# Side-chain recognition between a minibinder and a GOLD domain protein

The target is a GOLD domain-containing protein from Flavobacteriales.

Target sequence: MKKIFLAFLLLSFFIACDKEAGEGGTSSIEGQVWELFTYQDPFTGSWDTTFYRLDSGKDVYIIYSDDEGEIYDDKFETDYNGRYRFEFLRKGDYTIYVYADSTDINMVNYDYPIFKHITIDEGNSIVLVEDFIIEKNQ

Starting minibinder: SLRRKLARLVRKSQRMLDAGDADMPDLERAVMRFKKLKAEAEDPEDKAEAQRQIEIVQEAEKEYAERKARQ

The predicted pose of the binder on its target:
């Protein structure tokens, strides 16, 4: 009875863990965040001066689901190379995001999220995410 | 289920607020999510819980705005 119950319970946990995003696994998600600056040339009026800068000190948020509307489960402040890493993740679906900012017509600064959806299909894996690029218009 | 989604969101919202490092967009997202769950809920107790959480997070928004105004 006890051994059969334990085996059944373990099977149930195995199935749930195999499909449930969250901490307790062996995989990771990694990536990098950049800022892209564009300028209007004050002499020509053209928008052609651009450069990229690593976004150091930027918060990257993770949701342990594919639901963008959920509150984040964890966050990581990017390092001096604009890199982030979420470790010890189970197989499942994840949402990661960063805030980009904009200014409305009342000169009120506001933030909007840029989302990426990630699936971890294997244990002991590193999912390398396409760069976040946060546009900065000057 | 919606009851389970609400309970999970309450726990995550409380953890976020207790950490004390939430920014305005985090708080705004939480309010929007609780408003969505309130609208979707059929059980009056679930609607009431969602409303209670909206008020808690909105108070945190007010407090955040007051701190920023002093800086």
């Amino acid at each position: 009875m006890k051994k059969i119950f334990l085996a059944f319970l373990l099977l149930s946990f195995f199935i749930a863990c195999d499909k449930e995003a969250g901490e307790g696994g062996t995989s990771s998600i990694e990536g990098q965040v950049w800022e892209l600056f564009t300028y209007q040339d004050p002499f020509t009026g053209s928008w052609d001066t651009t450069f990229y800068r690593l976004d150091s000190g930027k918060d990257v948020y993770i949701i342990y689901s594919d639901d963008e509307g959920e509150i984040y489960d964890d966050k990581f402040e990017t390092d001096y190379n604009g890199r982030y890493r979420f470790e010890f993740l189970r197989k499942g679906d994840y949402t990661i995001y960063v805030y980009a900012d904009s200014t409305d017509i009342n000169m009120v600064n506001y933030d909007y999220p840029i989302f990426k959806h990630i699936t971890i299909d294997e244990g002991n894996s590193i999912v390398l995410v396409e760069d976040f690029i946060i546009e900065k218009n000057q | 289920s919606l009851r389970r989604k609400l309970a999970r969101l309450v726990r995550k919202s409380q953890r976020m607020l207790d950490a004390g490092d939430a920014d305005m967009p985090d708080l705004e997202r939480a309010v929007m999510r609780f408003k969505k769950l309130k609208a979707e809920a059929e059980d009056p107790e679930d609607k009431a819980e969602a409303q209670r959480q909206i008020e808690i997070v909105q108070e945190a928004e007010k407090e955040y705005a007051e701190r920023k105004a002093r800086q």

Every structure and outcome described here is a computed prediction, not a laboratory measurement.

## Helix 2 and the loop leading into it

Arg29→His replaces an arginine on binder helix 2 that hydrogen-bonds to the backbone of target Glu68 and Glu70 and lies against Tyr97, Tyr99 and Phe115. The variant is predicted to leave the binder less able to bind. No reliable bound arrangement emerges; histidine may be too short to span the target's loop and aromatic strands.

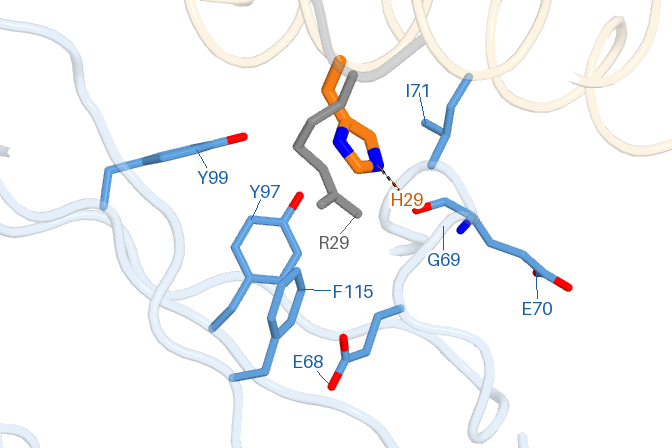
Arg29→His, with the old side chain gray, the new one orange and target residues, including Glu68, Glu70 and Tyr97, blue. These views use one predicted model apiece and draw its polar contacts as dashes; the discussion ignores those that don't recur across predictions.

Arg29→Tyr puts a larger ring at the same site. With it, the binder is expected to bind about equally well, and the starting design remains the current lead. Tyr29 rests on target Pro113 and binder Asp26 gains a hydrogen bond to target Tyr61, perhaps offsetting the loss of arginine's contacts and of salt bridges to target Lys75 and Asp67.

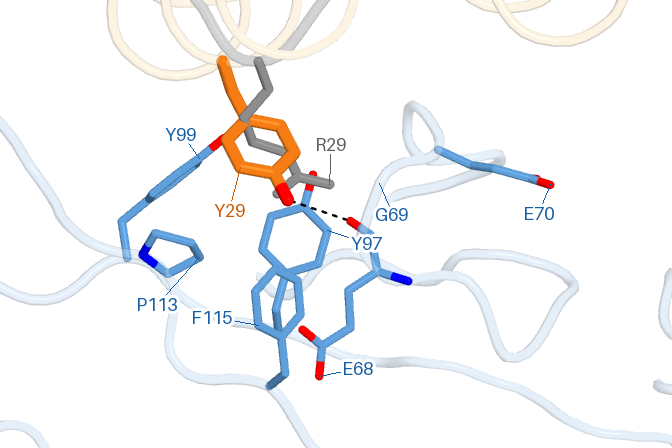
Arg29→Tyr beside target Tyr97, Tyr99, Pro113 and Phe115.

Asp23→Glu lengthens a binder loop residue that lies near the like charge of target Asp59. Compared with the current lead, the variant shows a predicted gain in affinity and is carried forward. Glu23 touches target Tyr99, and binder Arg29 trades some contacts for a hydrogen bond to target Tyr97. Leaving Asp59 may help, although Glu23 now approaches another target acid, Asp111.

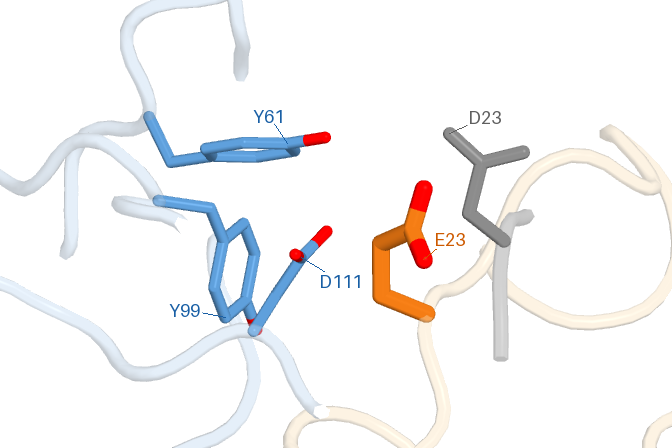
Asp23→Glu with target Tyr61, Tyr99 and Asp111.

Asp26→Leu removes a helix 2 carboxylate that sits against target Tyr72 and Tyr99 and hydrogen-bonds to Tyr97 and Tyr99. The substitution is modelled as a severe setback for binding. The binder's placement becomes uncertain, plausibly because a leucine side chain offers the tyrosine hydroxyls no partner.

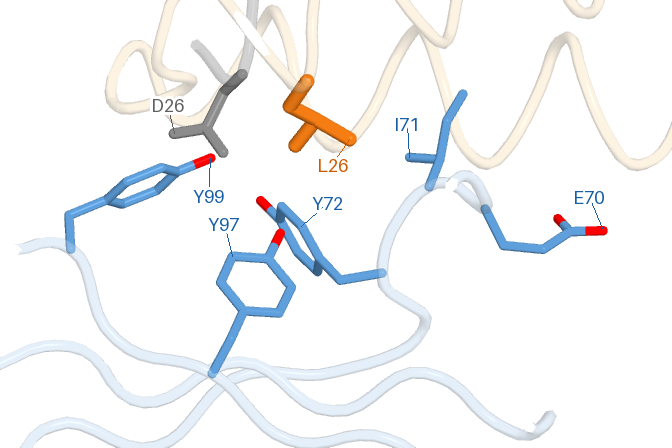
Asp26→Leu among target Tyr72, Tyr97 and Tyr99.

## Along the target's acidic loop

Met16→Tyr changes a helix 1 residue that leans on target Tyr72. The variant is predicted to be far less able to bind. No dependable complex forms in the model, suggesting that a rigid ring cannot fit where flexible methionine does.

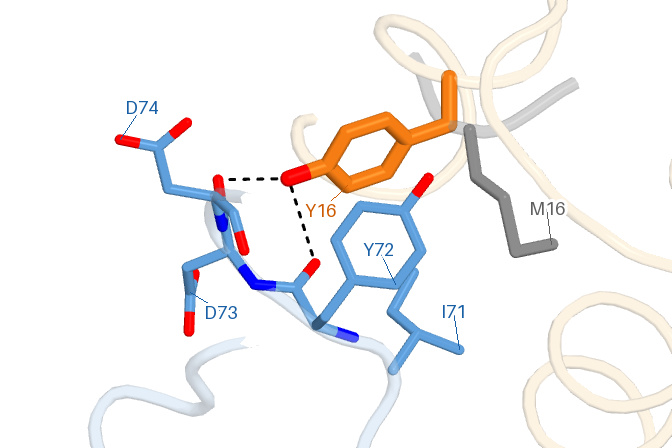
Met16→Tyr near target Ile71, Tyr72 and Asp73.

Arg33→Tyr replaces the helix 2 arginine that forms salt bridges with target Asp67 and Glu70. If it is made, the binder is expected to bind about as well, so the lead keeps arginine. Tyr33 hydrogen-bonds to target Asp67 and lies along Asp67, Gly69 and Glu70, apparently compensating for the missing charge.

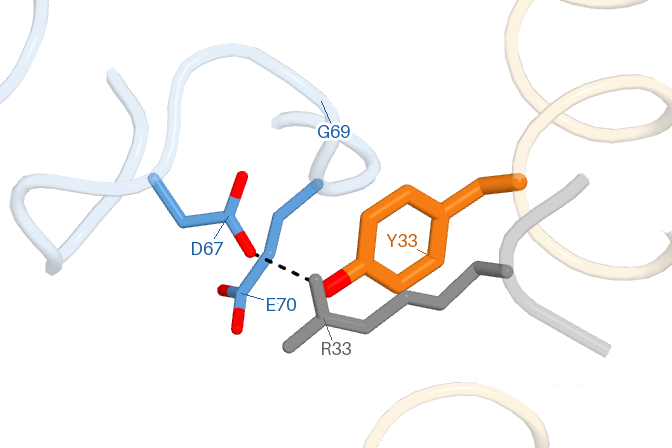
Arg33→Tyr with target Asp67, Gly69 and Glu70.

Arg29→Pro removes a side chain that, in the current lead, touches target Gly69 and hydrogen-bonds to Tyr97. The variant shows a large loss of computed affinity. Its docking is unresolved; proline lacks arginine's reach and probably also distorts helix 2.

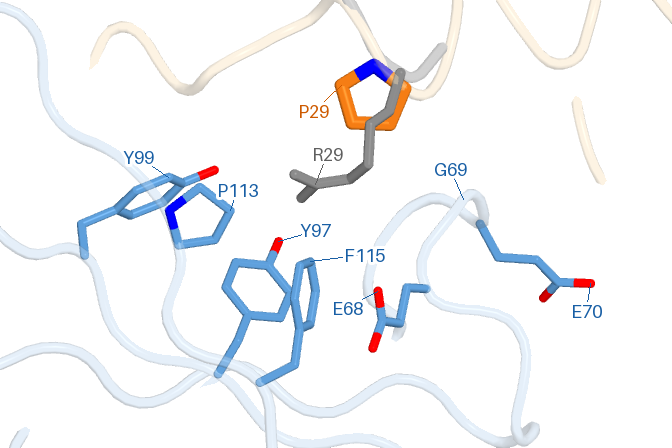
Arg29→Pro laid onto the earlier design's pose, near target Gly69, Tyr97 and Tyr99.

Arg33→His offers a smaller ring in place of the salt bridges to target Asp67 and Glu70. It is a major predicted setback. His33 reaches only target Gly69, touching it and hydrogen-bonding to its backbone. Since tyrosine is tolerated, reaching the two acids seems to matter more than carrying a charge.

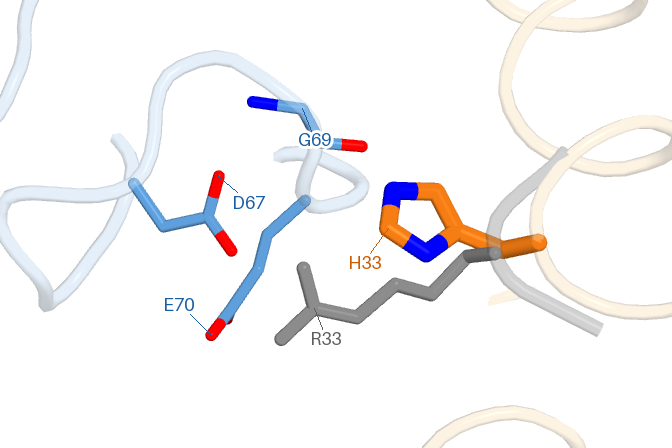
Arg33→His beside target Asp67, Gly69 and Glu70.

## Helix 1 opposite target Glu70 to Asp73

Lys12→Met removes a binder amine that pairs with target Glu70 and Asp73 and hydrogen-bonds to the Ile71 backbone, while its stem lies on Ile71 and Asp73. The variant is predicted to leave the binder much less able to bind. The model cannot place it reliably, likely because methionine mimics lysine's shape without its polar bonds.

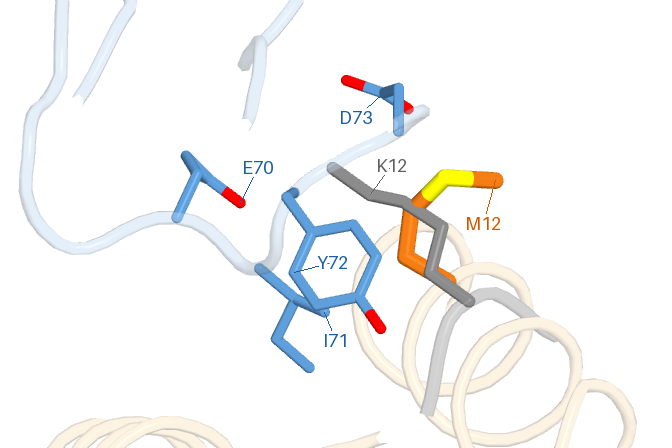
Lys12→Met facing target Glu70, Ile71 and Asp73.

Lys12→Phe sets an aromatic ring between the same target acids. With this substitution, the binder is expected to bind far worse. No convincing arrangement appears, so extra hydrophobic surface near target Ile71 seems a poor exchange for the amine.

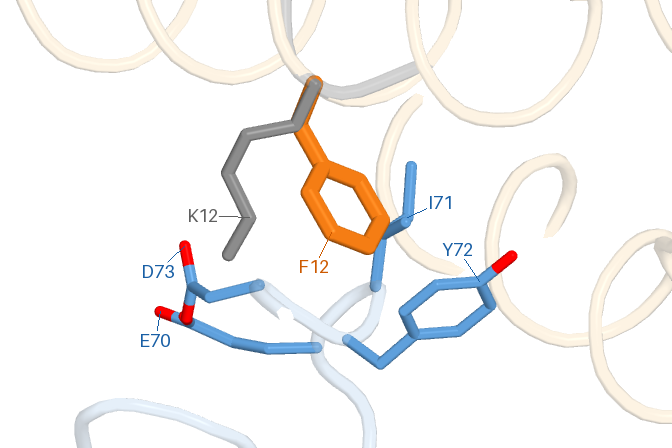
Lys12→Phe overlaid on the earlier design's pose, with target Glu70, Ile71 and Asp73.

Lys12→Arg changes the cation presented to target Glu70, Ile71 and Asp73. Against the current lead, it shows a steep loss of predicted affinity. Both salt bridges and the packing survive, but the hydrogen bond to the Ile71 backbone disappears. The site appears to require lysine's compact ammonium group as well as its charge.

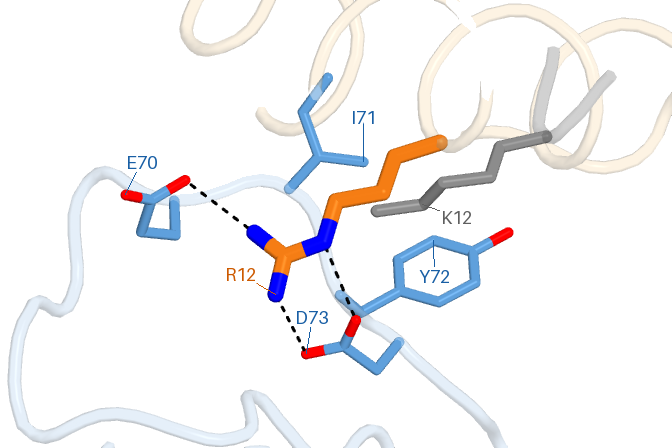
Lys12→Arg with target Glu70, Ile71 and Asp73.

Met16→His exchanges the thioether resting on target Tyr72 for a polar ring. In the model, this is a serious setback for binding. As with tyrosine, the bound position is ill defined, consistent with a preference for a pliable, nonpolar chain.

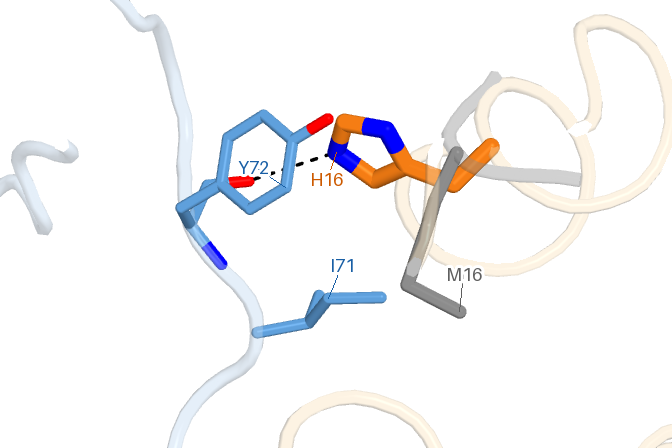
Met16→His next to target Ile71 and Tyr72.

## The target's tyrosines and neighboring acids

Pro25→Arg alters a residue early in helix 2 that sits on target Tyr99. The variant is predicted to be about as able to bind, and is not retained. Arg25 keeps that contact and adds a salt bridge to target Asp111, but binder Asp26 loses its hydrogen bond to target Tyr97. Such gains and losses may cancel.

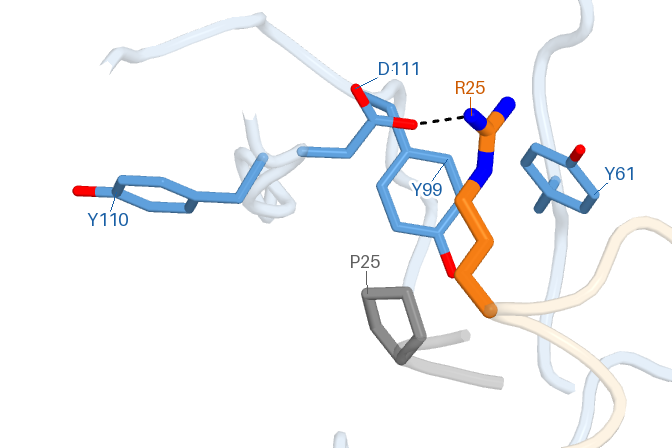
Pro25→Arg near target Tyr99 and Asp111.

Asp26→Ala trims away the binder carboxylate that hydrogen-bonds to target Tyr97 and Tyr99. Once it is made, the binder is expected to bind worse. Ala26 contacts only target Tyr72, and binder Arg29 also loses its bond to Tyr97. The penalty is milder than with leucine, perhaps because alanine gives up polar bonds without adding bulk.

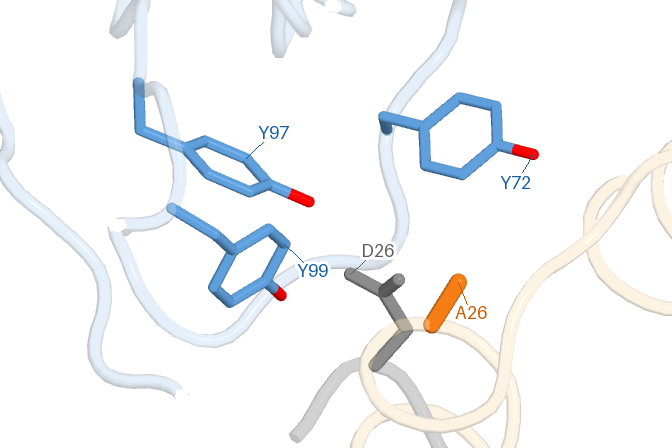
Asp26→Ala among target Tyr72, Tyr97 and Tyr99.

Lys12→Tyr substitutes a phenol for the amine held by target Glu70, Asp73 and the Ile71 backbone. Relative to the current lead, computed affinity falls sharply. The binder finds no well-defined position; a neutral hydroxyl on a bulky ring apparently cannot stand in for lysine.

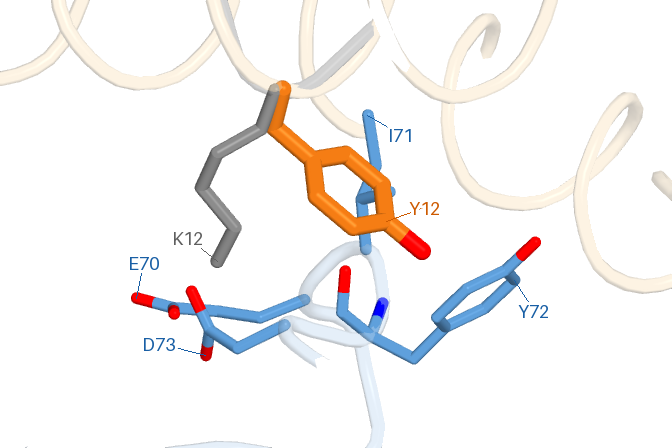
Lys12→Tyr superimposed on the earlier design's pose, beside target Glu70, Ile71 and Asp73.

Glu28→Trp changes a helix 2 residue with no persistent target contact. The substitution is a predicted improvement and joins Asp23→Glu in the current lead. Trp28 lies against target Tyr110, probably extending the interface through aromatic packing.

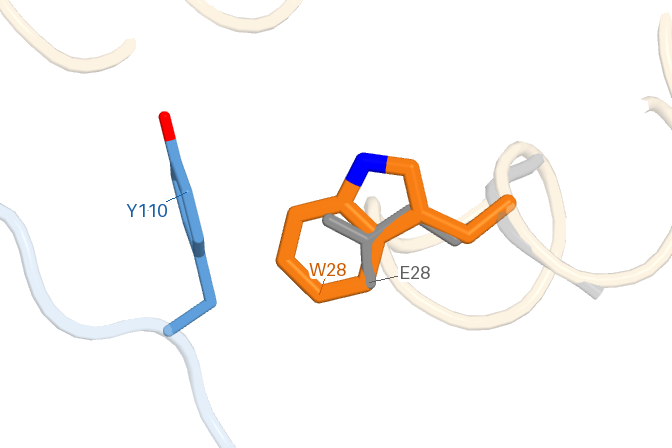
Glu28→Trp with target Tyr110.

Arg29→Asp reverses the charge of a binder residue now touching target Gly69 and hydrogen-bonding to Tyr97 and Tyr99. The variant is predicted to be far less able to bind. Asp29 retains only the Gly69 contact, and binder Asp26 leaves target Tyr72. A short acid probably both misses the tyrosines and repels the acidic loop.

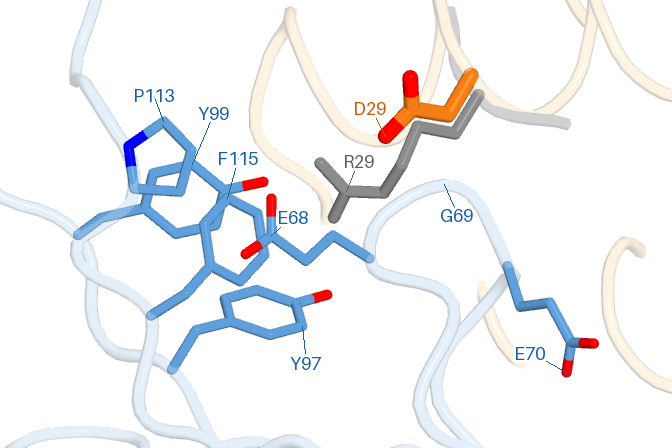
Arg29→Asp near target Glu68, Gly69, Glu70, Tyr97 and Tyr99.

## Helix 1 on either side of binder Lys12

Arg15→Lys swaps the binder group that hydrogen-bonds to the backbone of target Asp73. With lysine, the binder is expected to bind about equally well, and the lead is unchanged. Lys15 makes the same bond, suggesting that either donor serves.

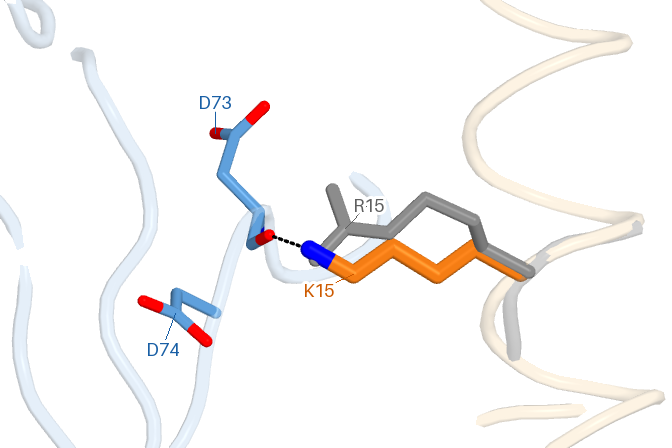
Arg15→Lys beside target Asp73 and Asp74.

Leu9→Ala shortens a binder side chain that presses on target Ile71. Compared with the current lead, the variant gains predicted affinity and is kept. Ala9 only grazes Ile71, and binder Met16 loses contact with it. Meanwhile, binder Arg8 gains a salt bridge to target Glu70, binder Asp21 a backbone hydrogen bond to target Lys75, and binder Pro25 a contact with target Asp111. The smaller residue may let the binder settle differently; its own contacts do not explain the gain.

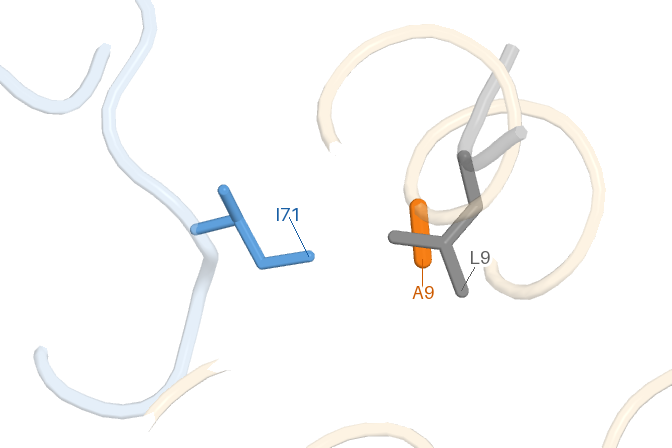
Leu9→Ala opposite target Ile71.

## The assembled interface

The best design of the series carries Leu9→Ala/Asp23→Glu/Glu28→Trp. It is predicted to bind far better than the starting design, and its interface is modelled with confidence.

Final sequence: SLRRKLARAVRKSQRMLDAGDAEMPDLWRAVMRFKKLKAEAEDPEDKAEAQRQIEIVQEAEKEYAERKARQ

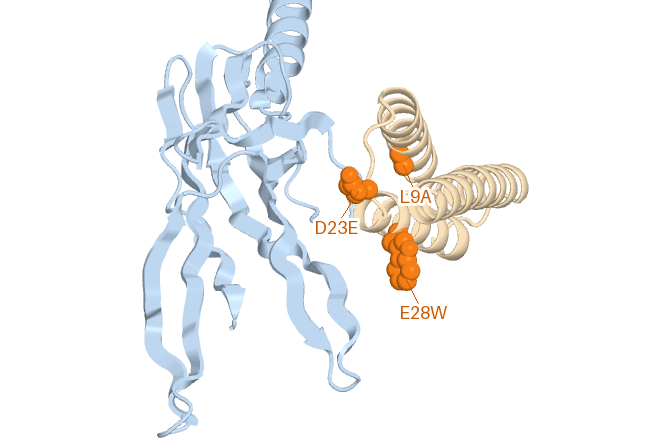
The whole final complex, with the target pale blue, the binder pale orange and the side chains that differ from the start as orange spheres.

The predictions favor a binder that meets the target's acidic loop with well-placed donors and its tyrosines with polar partners. Binder positions 12, 16, 26, 29 and 33 carry the interface. Position 12 calls for lysine, which engages target Glu70, Asp73 and the Ile71 backbone together. Position 16 favors flexible methionine against target Tyr72, and position 26 an aspartate bonded to target Tyr99. Positions 29 and 33 appear to need reach, supplied by arginine or, about equally well, tyrosine.

Around this core, the models favor alanine at binder position 9, glutamate at 23 and tryptophan at 28. The last two show no steady contacts in the final complex, so their roles remain uncertain. Position 15 accepts lysine or arginine, and position 25 proline or arginine. The predictions argue against replacing Lys12, even with arginine, and against rings at 16, nonpolar side chains at 26, histidine at 29 or 33, and proline or aspartate at 29.